# Varying a nanobody against an almond protein

Our target is a predicted coiled-coil protein from almond, Prunus dulcis, or possibly one domain of it.

Target sequence: MAEHKVQNKYHARDLDPSKLPKGRKPKNQQKKVCMMLPMSICCNTCGNYISEGTKFNSRKEDAAGENYFGEQILRFYFKCTKCSVELVMKTDLQNSDYVVEAGARRNFEP

Starting nanobody, numbered sequentially along the chain: QVQLVESGGGVVQPGRSLRLSCAASGSTFMIREMGWYRQAPGKQRELVASIIIGNGRTNYADSVKGRFTISRDNSKNTMYLQMNSLKPEDTAVYYCYAEDIHGPILASREEYNYWGQGTQVTVSS

This is the structural model for those sequences.
Amino acid sequence: MAEHKVQNKYHARDLDPSKLPKGRKPKNQQKKVCMMLPMSICCNTCGNYISEGTKFNSRKEDAAGENYFGEQILRFYFKCTKCSVELVMKTDLQNSDYVVEAGARRNFEP
Amino acid sequence: QVQLVESGGGVVQPGRSLRLSCAASGSTFMIREMGWYRQAPGKQRELVASIIIGNGRTNYADSVKGRFTISRDNSKNTMYLQMNSLKPEDTAVYYCYAEDIHGPILASREEYNYWGQGTQVTVSS
């Protein structure tokens, strides 16, 4: 049983990170994350209300060229729970908050 | 990085008051929530009070409602806990905490919580 386990001689090395070319980044820099909605929003496409605390399978990325005092601004992509349109949210470090960047509007906020 | 320093603890008689302070430094623009936990000997750490930085919304443990008030100064870098009508049951080490903006939206909230070293409050005659 133990000798049947893949060890040194049975390693699958097709995706060894040390063999990636230097200076070339993967085309997709987004990472899958479990996101919790930090405020309630309303979908602009279908009007669906999505409450604070709703969990999403989302994709997270660094917002290129955006930081605040050396802290990276993050962008999150997720889907409306009713119509599946893409929604985009971004951290707003200057205001200690979040902004809905696309696809929805924040409820009860000017 | 955020650093928190508590002050204002001490020994007081029942019925008296103390005011705790928590000074935040470092990347304080990232803080979304601050508050106080306490831990009495032999007990688990419990939430006492919290405040949301952006809207000022507060939350209190039932055991302290009406006696304790959490507040911040206008600079938003120092938080206070006014403790009135102190009881022997309030004896504990009080810890300031802060949660940065990433805590609510990401699953790994432990990485985004910061704690002070604690300040002792002792209520005895």

Nothing here has been assayed: every structure and every effect on binding is a model's prediction.

## 1. Arginine 32 to lysine

With arginine 32 changed to lysine, the binder appears in the model to bind just as tightly. This CDR1 arginine only grazes the target's Tyr98. Lysine rests against that ring, forms a salt bridge with Asp97 and hydrogen-bonds to the Ser96 backbone. These attractive-looking contacts bring no evident gain, so the starting sequence remains our working design.

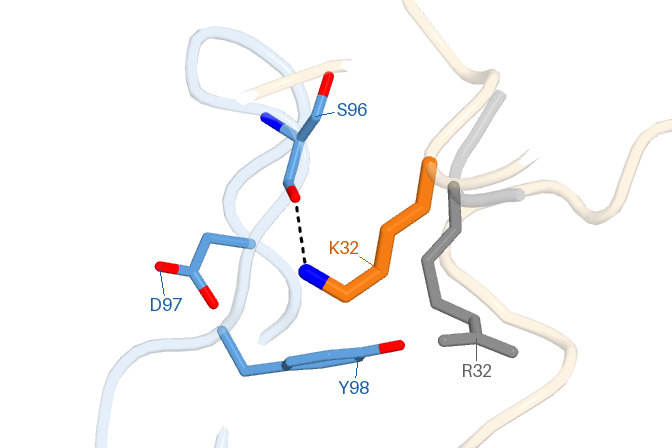
Arginine 32 to lysine beside Ser96, Asp97 and Tyr98, with the old side chain gray, the new one orange and target residues blue. The close-ups each come from a single predicted structure, whose polar contacts are dashed; only those that persist from model to model count as bonds in the text.

## 2. Isoleucine 101 to tyrosine

Predicted binding drops when isoleucine 101 becomes tyrosine. In CDR3, the isoleucine lies against the target's Ser96, Asp97 and Tyr98, and its backbone hydrogen-bonds to Tyr98. The variant cannot be placed reliably, perhaps because the ring is too bulky. We keep isoleucine.

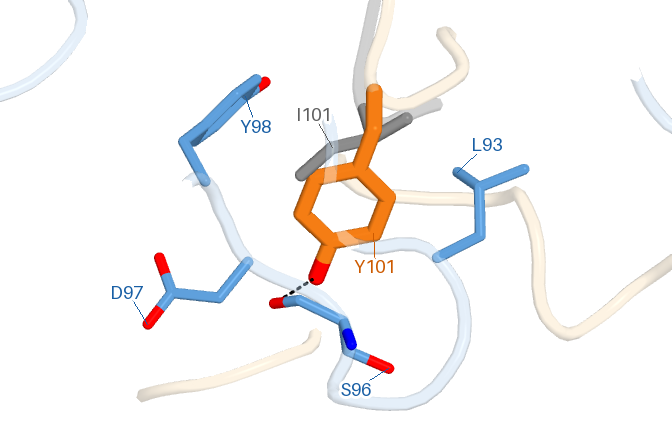
Isoleucine 101 to tyrosine, with target Leu93, Ser96, Asp97 and Tyr98.

## 3. Isoleucine 101 to methionine

With isoleucine 101 changed to methionine, the binder may well bind less avidly, the model suggests. Again, no trustworthy binding arrangement emerges. Methionine is hydrophobic too, but longer and unbranched, so shape probably matters beside the target's Tyr98. Isoleucine stays.

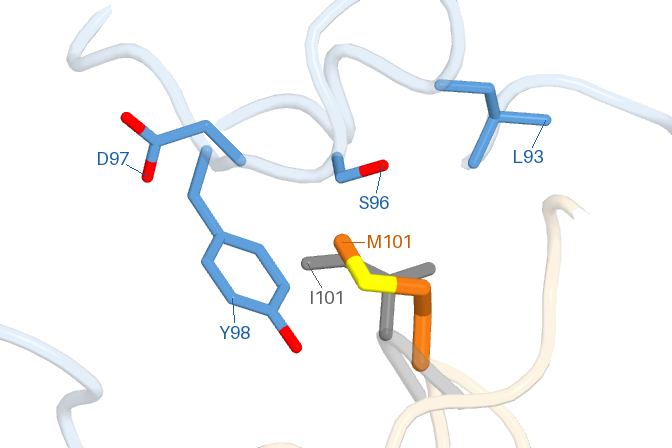
Isoleucine 101 to methionine, with target Leu93, Ser96, Asp97 and Tyr98.

## 4. Phenylalanine 29 to tyrosine

With phenylalanine 29 changed to tyrosine, the binder is predicted to hold on about as tightly. Both rings, in CDR1, meet the target's Tyr68, Phe69 and Glu71. Tyrosine gives up Leu93 and a backbone hydrogen bond to Ser96, while the binder's Arg32 settles against Tyr98. The trade seems even, and we keep the working design.

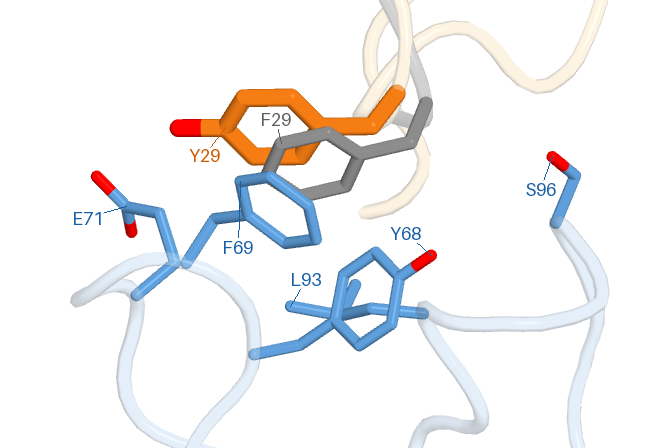
Phenylalanine 29 to tyrosine, with target Tyr68, Phe69, Glu71, Leu93 and Ser96.

## 5. Methionine 30 to glycine

Changing methionine 30 to glycine leaves computed binding essentially unchanged. Methionine leans on the target's Glu71; glycine hardly reaches it or Leu93, though the binder's Ile31 gains a backbone hydrogen bond to Ser96. The long side chain looks dispensable, but this change is not carried forward.

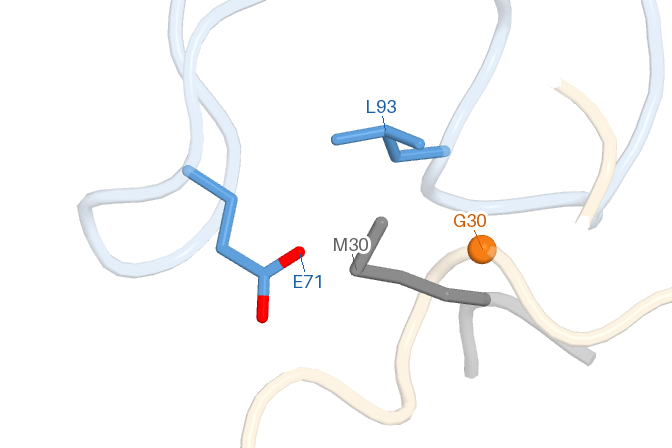
Methionine 30 to glycine, with target Glu71 and Leu93.

## 6. Alanine 107 to phenylalanine

With alanine 107 changed to phenylalanine, we expect the binder to bind much as before. This CDR3 alanine just brushes the target's Cys34. The ring reaches Met36 and Lys55, and the binder's Met30 picks up Leu93. Extra contact alone seems insufficient, so alanine stays.

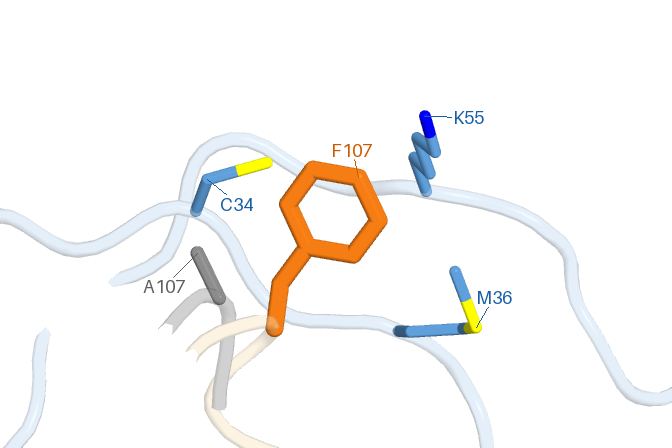
Alanine 107 to phenylalanine, with target Cys34, Met36 and Lys55.

## 7. Isoleucine 101 to proline

With isoleucine 101 changed to proline, the binder appears in the model to bind less tightly. Its position on the target becomes uncertain. Proline restricts the backbone and lacks an amide hydrogen, either of which could disturb the hydrogen bond to the target's Tyr98. We retain isoleucine.

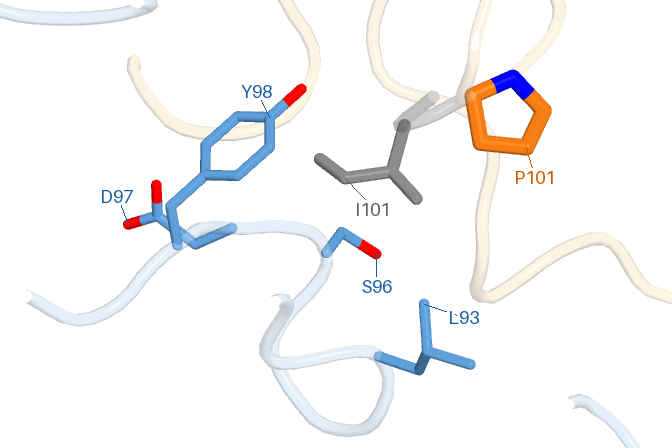
Isoleucine 101 to proline, overlaid on the earlier design's pose, with target Leu93, Ser96, Asp97 and Tyr98.

## 8. Phenylalanine 29 to valine and isoleucine 101 to leucine

After changing phenylalanine 29 to valine and isoleucine 101 to leucine, predicted binding is about the same. The binder shifts on the target. Valine keeps Tyr68, Phe69 and Glu71 but loses Leu93 and the Ser96 hydrogen bond. Leucine preserves isoleucine's contacts and adds Leu93, suggesting that a branched aliphatic side chain suits position 101. Neither change is adopted.

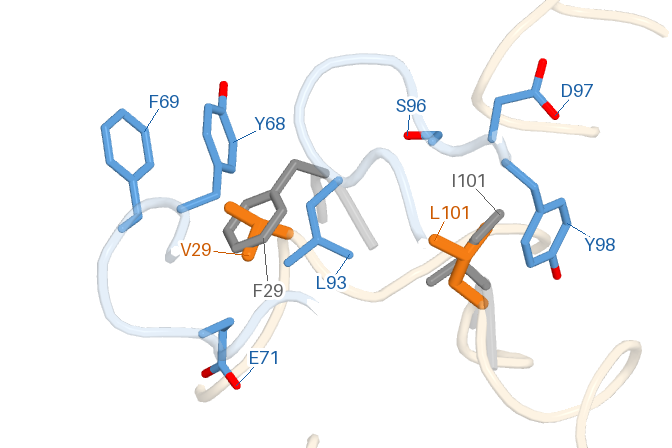
Phenylalanine 29 to valine and isoleucine 101 to leucine, with target Tyr68, Phe69, Glu71, Leu93 and Ser96 through Tyr98.

## 9. Isoleucine 105 to tryptophan

With isoleucine 105 changed to tryptophan, the prediction is that the binder may well bind less avidly. This CDR3 isoleucine nestles among the target's Met35, Pro38, Phe76, Met89 and Tyr98, and pairs backbone to backbone with Met36. Tryptophan yields no dependable placement, presumably because it overfills this hydrophobic pocket. Isoleucine remains.

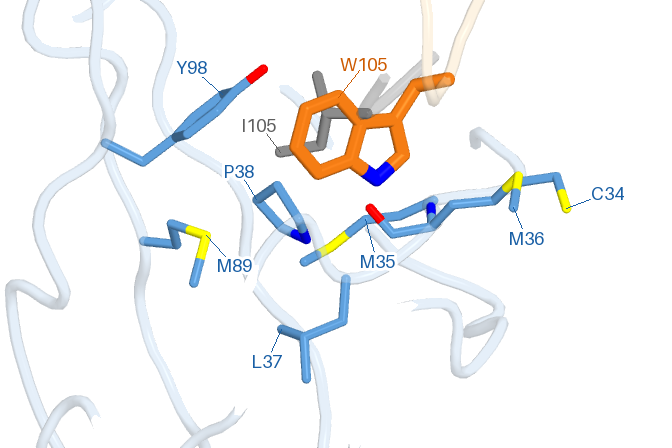
Isoleucine 105 to tryptophan, overlaid on the earlier design's pose, with target Cys34 through Pro38, Met89 and Tyr98.

## 10. Alanine 107 to proline

With alanine 107 changed to proline, the binder is predicted to bind far more tightly. Where alanine skimmed the target's Cys34, proline sits against Met36. The binder's Met30 also gains Leu93, and its Arg32 gains Tyr98. Phenylalanine reached Met36 without this benefit, so I would infer that proline helps by stiffening CDR3 in a suitable shape. This becomes our working design.

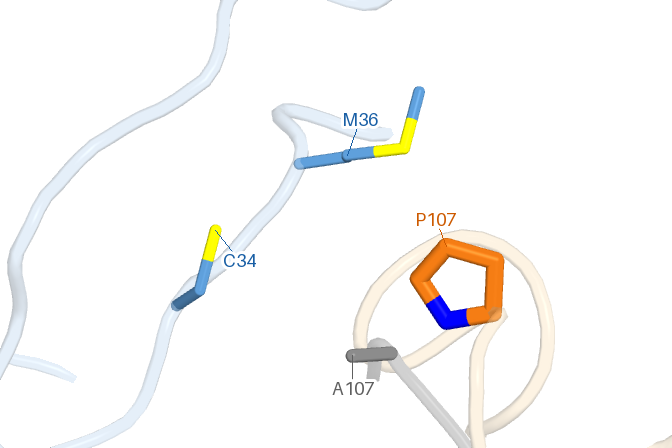
Alanine 107 to proline, with target Cys34 and Met36.

## 11. Arginine 32 to lysine and leucine 106 to tyrosine

Modelled binding holds roughly steady after changing arginine 32 to lysine and leucine 106 to tyrosine. Lysine swaps a hydrogen bond to the target's Tyr98 for a salt bridge with Asp97. Tyrosine, in CDR3, keeps Phe76 but loses Val33. The binder's Pro104 gains Pro38 and its Ile105 loses Met35, among other small adjustments. We carry neither change forward.

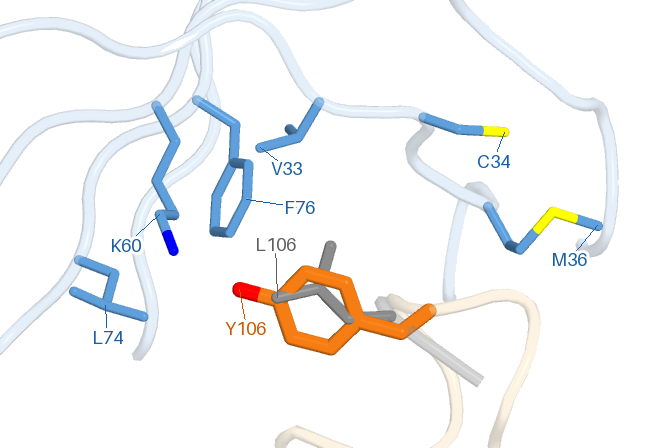
Leucine 106 to tyrosine, with target Val33, Cys34, Met36, Lys60, Leu74 and Phe76.

## 12. Methionine 30 to serine

With methionine 30 changed to serine, the model suggests the binder may well bind more avidly. Serine keeps the target's Glu71 and releases Leu93. The binder's Arg32 moves from Tyr98 to Ser96, and its Gly54, in CDR2, gains a backbone hydrogen bond to Ser96, while Phe29 loses Glu71 and Leu106 loses Val33.

A small polar residue may suit the acidic neighbor and let the loops resettle. Glycine brought no gain on the earlier background, so smallness alone may not suffice. Serine joins the working design.

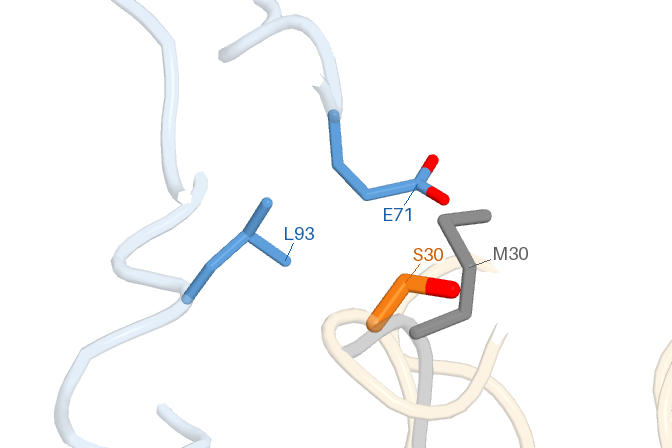
Methionine 30 to serine, with the old binder overlaid on the new pose, beside target Glu71 and Leu93.

## 13. Proline 104 to arginine

With proline 104 changed to arginine, the binder is predicted to bind far less tightly. This CDR3 proline only skirts the target's Met36, Pro38 and Tyr98. Arginine presses on the last two and forms a salt bridge with Glu52. However, the binder's Gly54 loses its hydrogen bond, and its Arg109 comes near the target's Lys60, positive against positive. Proline probably matters for loop shape, and we keep it.

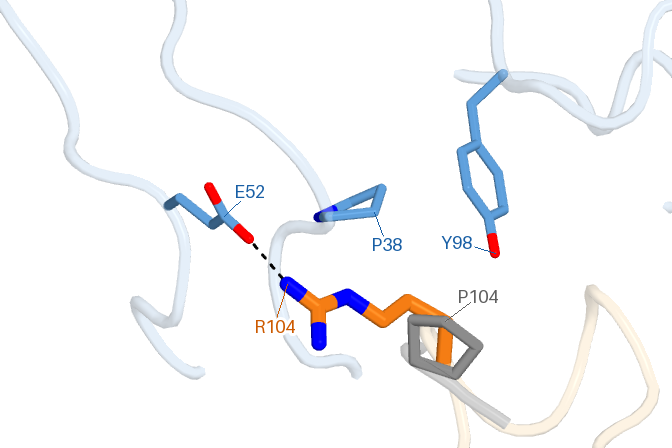
Proline 104 to arginine, with target Pro38, Glu52 and Tyr98.

## 14. Glycine 54 to threonine

Computed binding falls sharply after changing glycine 54 to threonine. Threonine touches the target's Asn95 and Ser96, but the backbone hydrogen bond to Ser96 disappears. The binder's Arg32 also loses Ser96, and its Ser30 trades Glu71 for Leu93. A side chain here seems to prevent the backbone's close approach, so glycine stays.

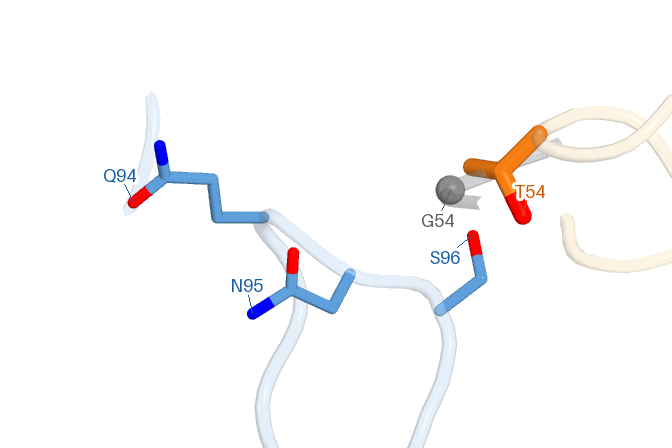
Glycine 54 to threonine, with target Gln94, Asn95 and Ser96.

## 15. Phenylalanine 29 to tyrosine and leucine 106 to tyrosine

With phenylalanine 29 and leucine 106 both changed to tyrosine, we expect the binder to bind more avidly. Tyr29 keeps the target's Tyr68 and Phe69. Leu106 had been only lightly touching Cys34 and Phe76, whereas Tyr106 lies against Val33 and Phe76. The binder's Pro104 gains Pro38, and its Pro107 moves from Cys34 to Met36.

Fuller hydrophobic packing by CDR3 is a plausible explanation. Still, both changes appeared in earlier variants with no gain, and we cannot credit either alone. Both enter the working design.

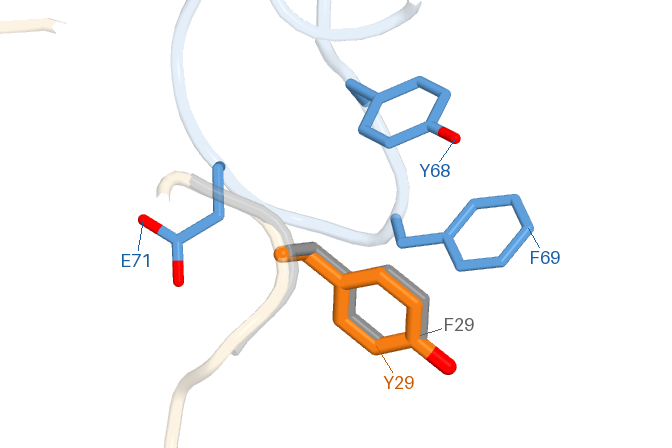
Phenylalanine 29 to tyrosine, with target Tyr68, Phe69 and Glu71.

## 16. Serine 30 to aspartate

With serine 30 changed to aspartate, the binder appears in the model to bind much less tightly. Aspartate still touches the target's Glu71, but now puts one negative charge beside another. Repulsion is the likely cause, since none of the uncharged residues here carried such a penalty. We keep serine.

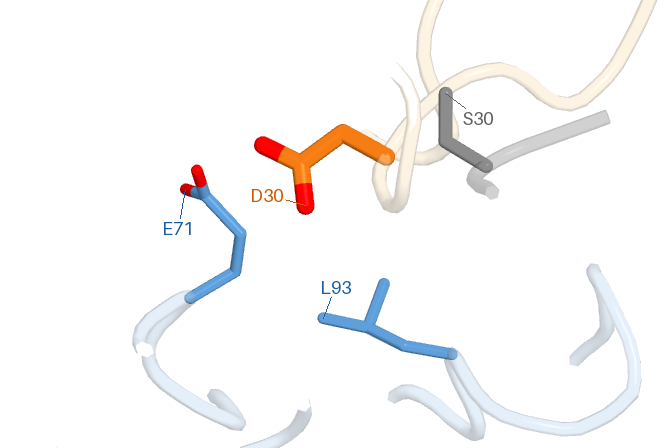
Serine 30 to aspartate, with target Glu71 and Leu93.

## 17. Glycine 54 to tryptophan

Predicted binding is greatly reduced after changing glycine 54 to tryptophan. The ring meets the target's Ser96 and Asp97, but the backbone hydrogen bond is lost, and the binder's Ser30 leaves Glu71. As with threonine, added packing seems a poor substitute for that close approach. Glycine remains.

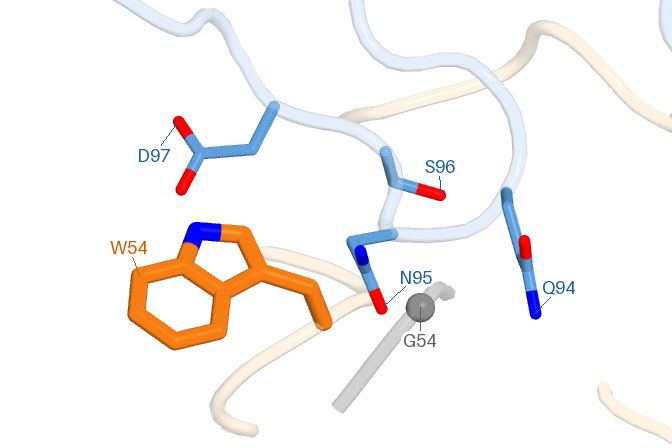
Glycine 54 to tryptophan, with target Gln94, Asn95, Ser96 and Asp97.

## 18. Isoleucine 52 to arginine

With isoleucine 52 changed to arginine, the model suggests the binder may well bind far less avidly. This CDR2 isoleucine scarcely meets the target's Ser96. Arginine forms a salt bridge with the target's Glu52, and the binder's Arg57 forms another with the target's Glu109. Meanwhile, the binder's Ser30 loses Glu71, and its Arg32 and Gly54 lose Ser96. The new charge pairs seem to come at the expense of a better fit, so we keep isoleucine.

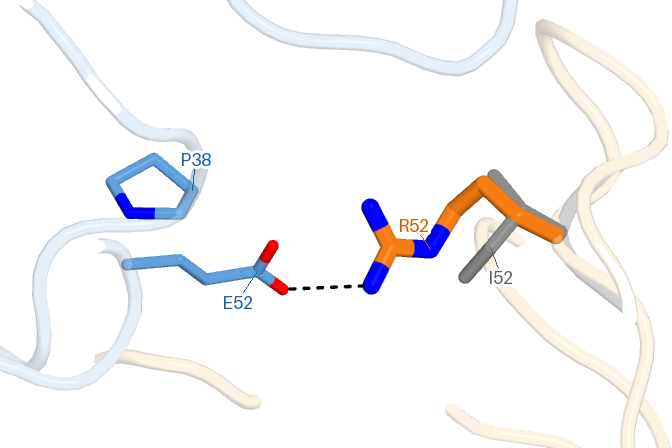
Isoleucine 52 to arginine, with the old binder overlaid on the new pose, beside target Pro38 and Glu52.

## What this target wants from a binder

The best design overall is variant 15, with Tyr29, Ser30, Tyr106 and Pro107. Its interface is modelled with confidence, and its predicted binding is far stronger than at the start.

Final sequence: QVQLVESGGGVVQPGRSLRLSCAASGSTYSIREMGWYRQAPGKQRELVASIIIGNGRTNYADSVKGRFTISRDNSKNTMYLQMNSLKPEDTAVYYCYAEDIHGPIYPSREEYNYWGQGTQVTVSS

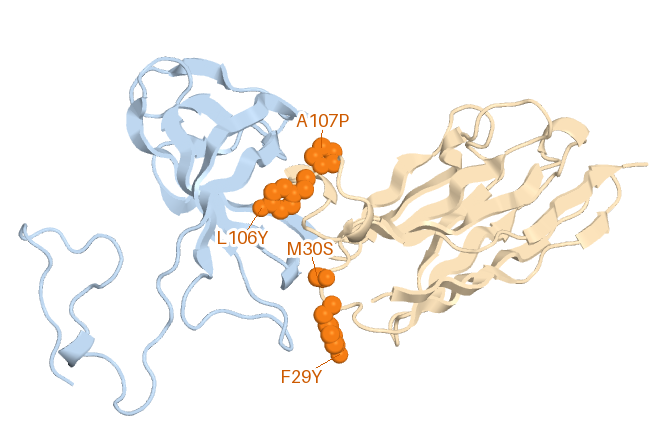
The final complex, with the target pale blue, the binder pale orange and side chains that differ from the start as orange spheres.

The predictions favor a CDR3 built around two branched hydrophobic residues: Ile101 against the target's Tyr98, where leucine also looks tolerable, and Ile105 in the pocket by Met35, Phe76 and Met89. Both also make backbone hydrogen bonds. Around them, the binder's His102 meets Leu74, Tyr106 covers Val33 and Phe76, and prolines at 104 and 107 probably hold the loop's shape.

In the other loops, the predictions favor a hydrophobic or aromatic residue at 29 against the target's Tyr68 and Phe69, serine at 30 beside Glu71, and glycine at 54, whose backbone reaches Ser96. Arginine and lysine look comparable at 32.

They argue against tyrosine, methionine or proline at 101, tryptophan at 105, negative charge at 30, a side chain at 54, and arginine at 52 or 104. No variant that adds a salt bridge improves predicted binding; this target seems to reward close fit and loop shape.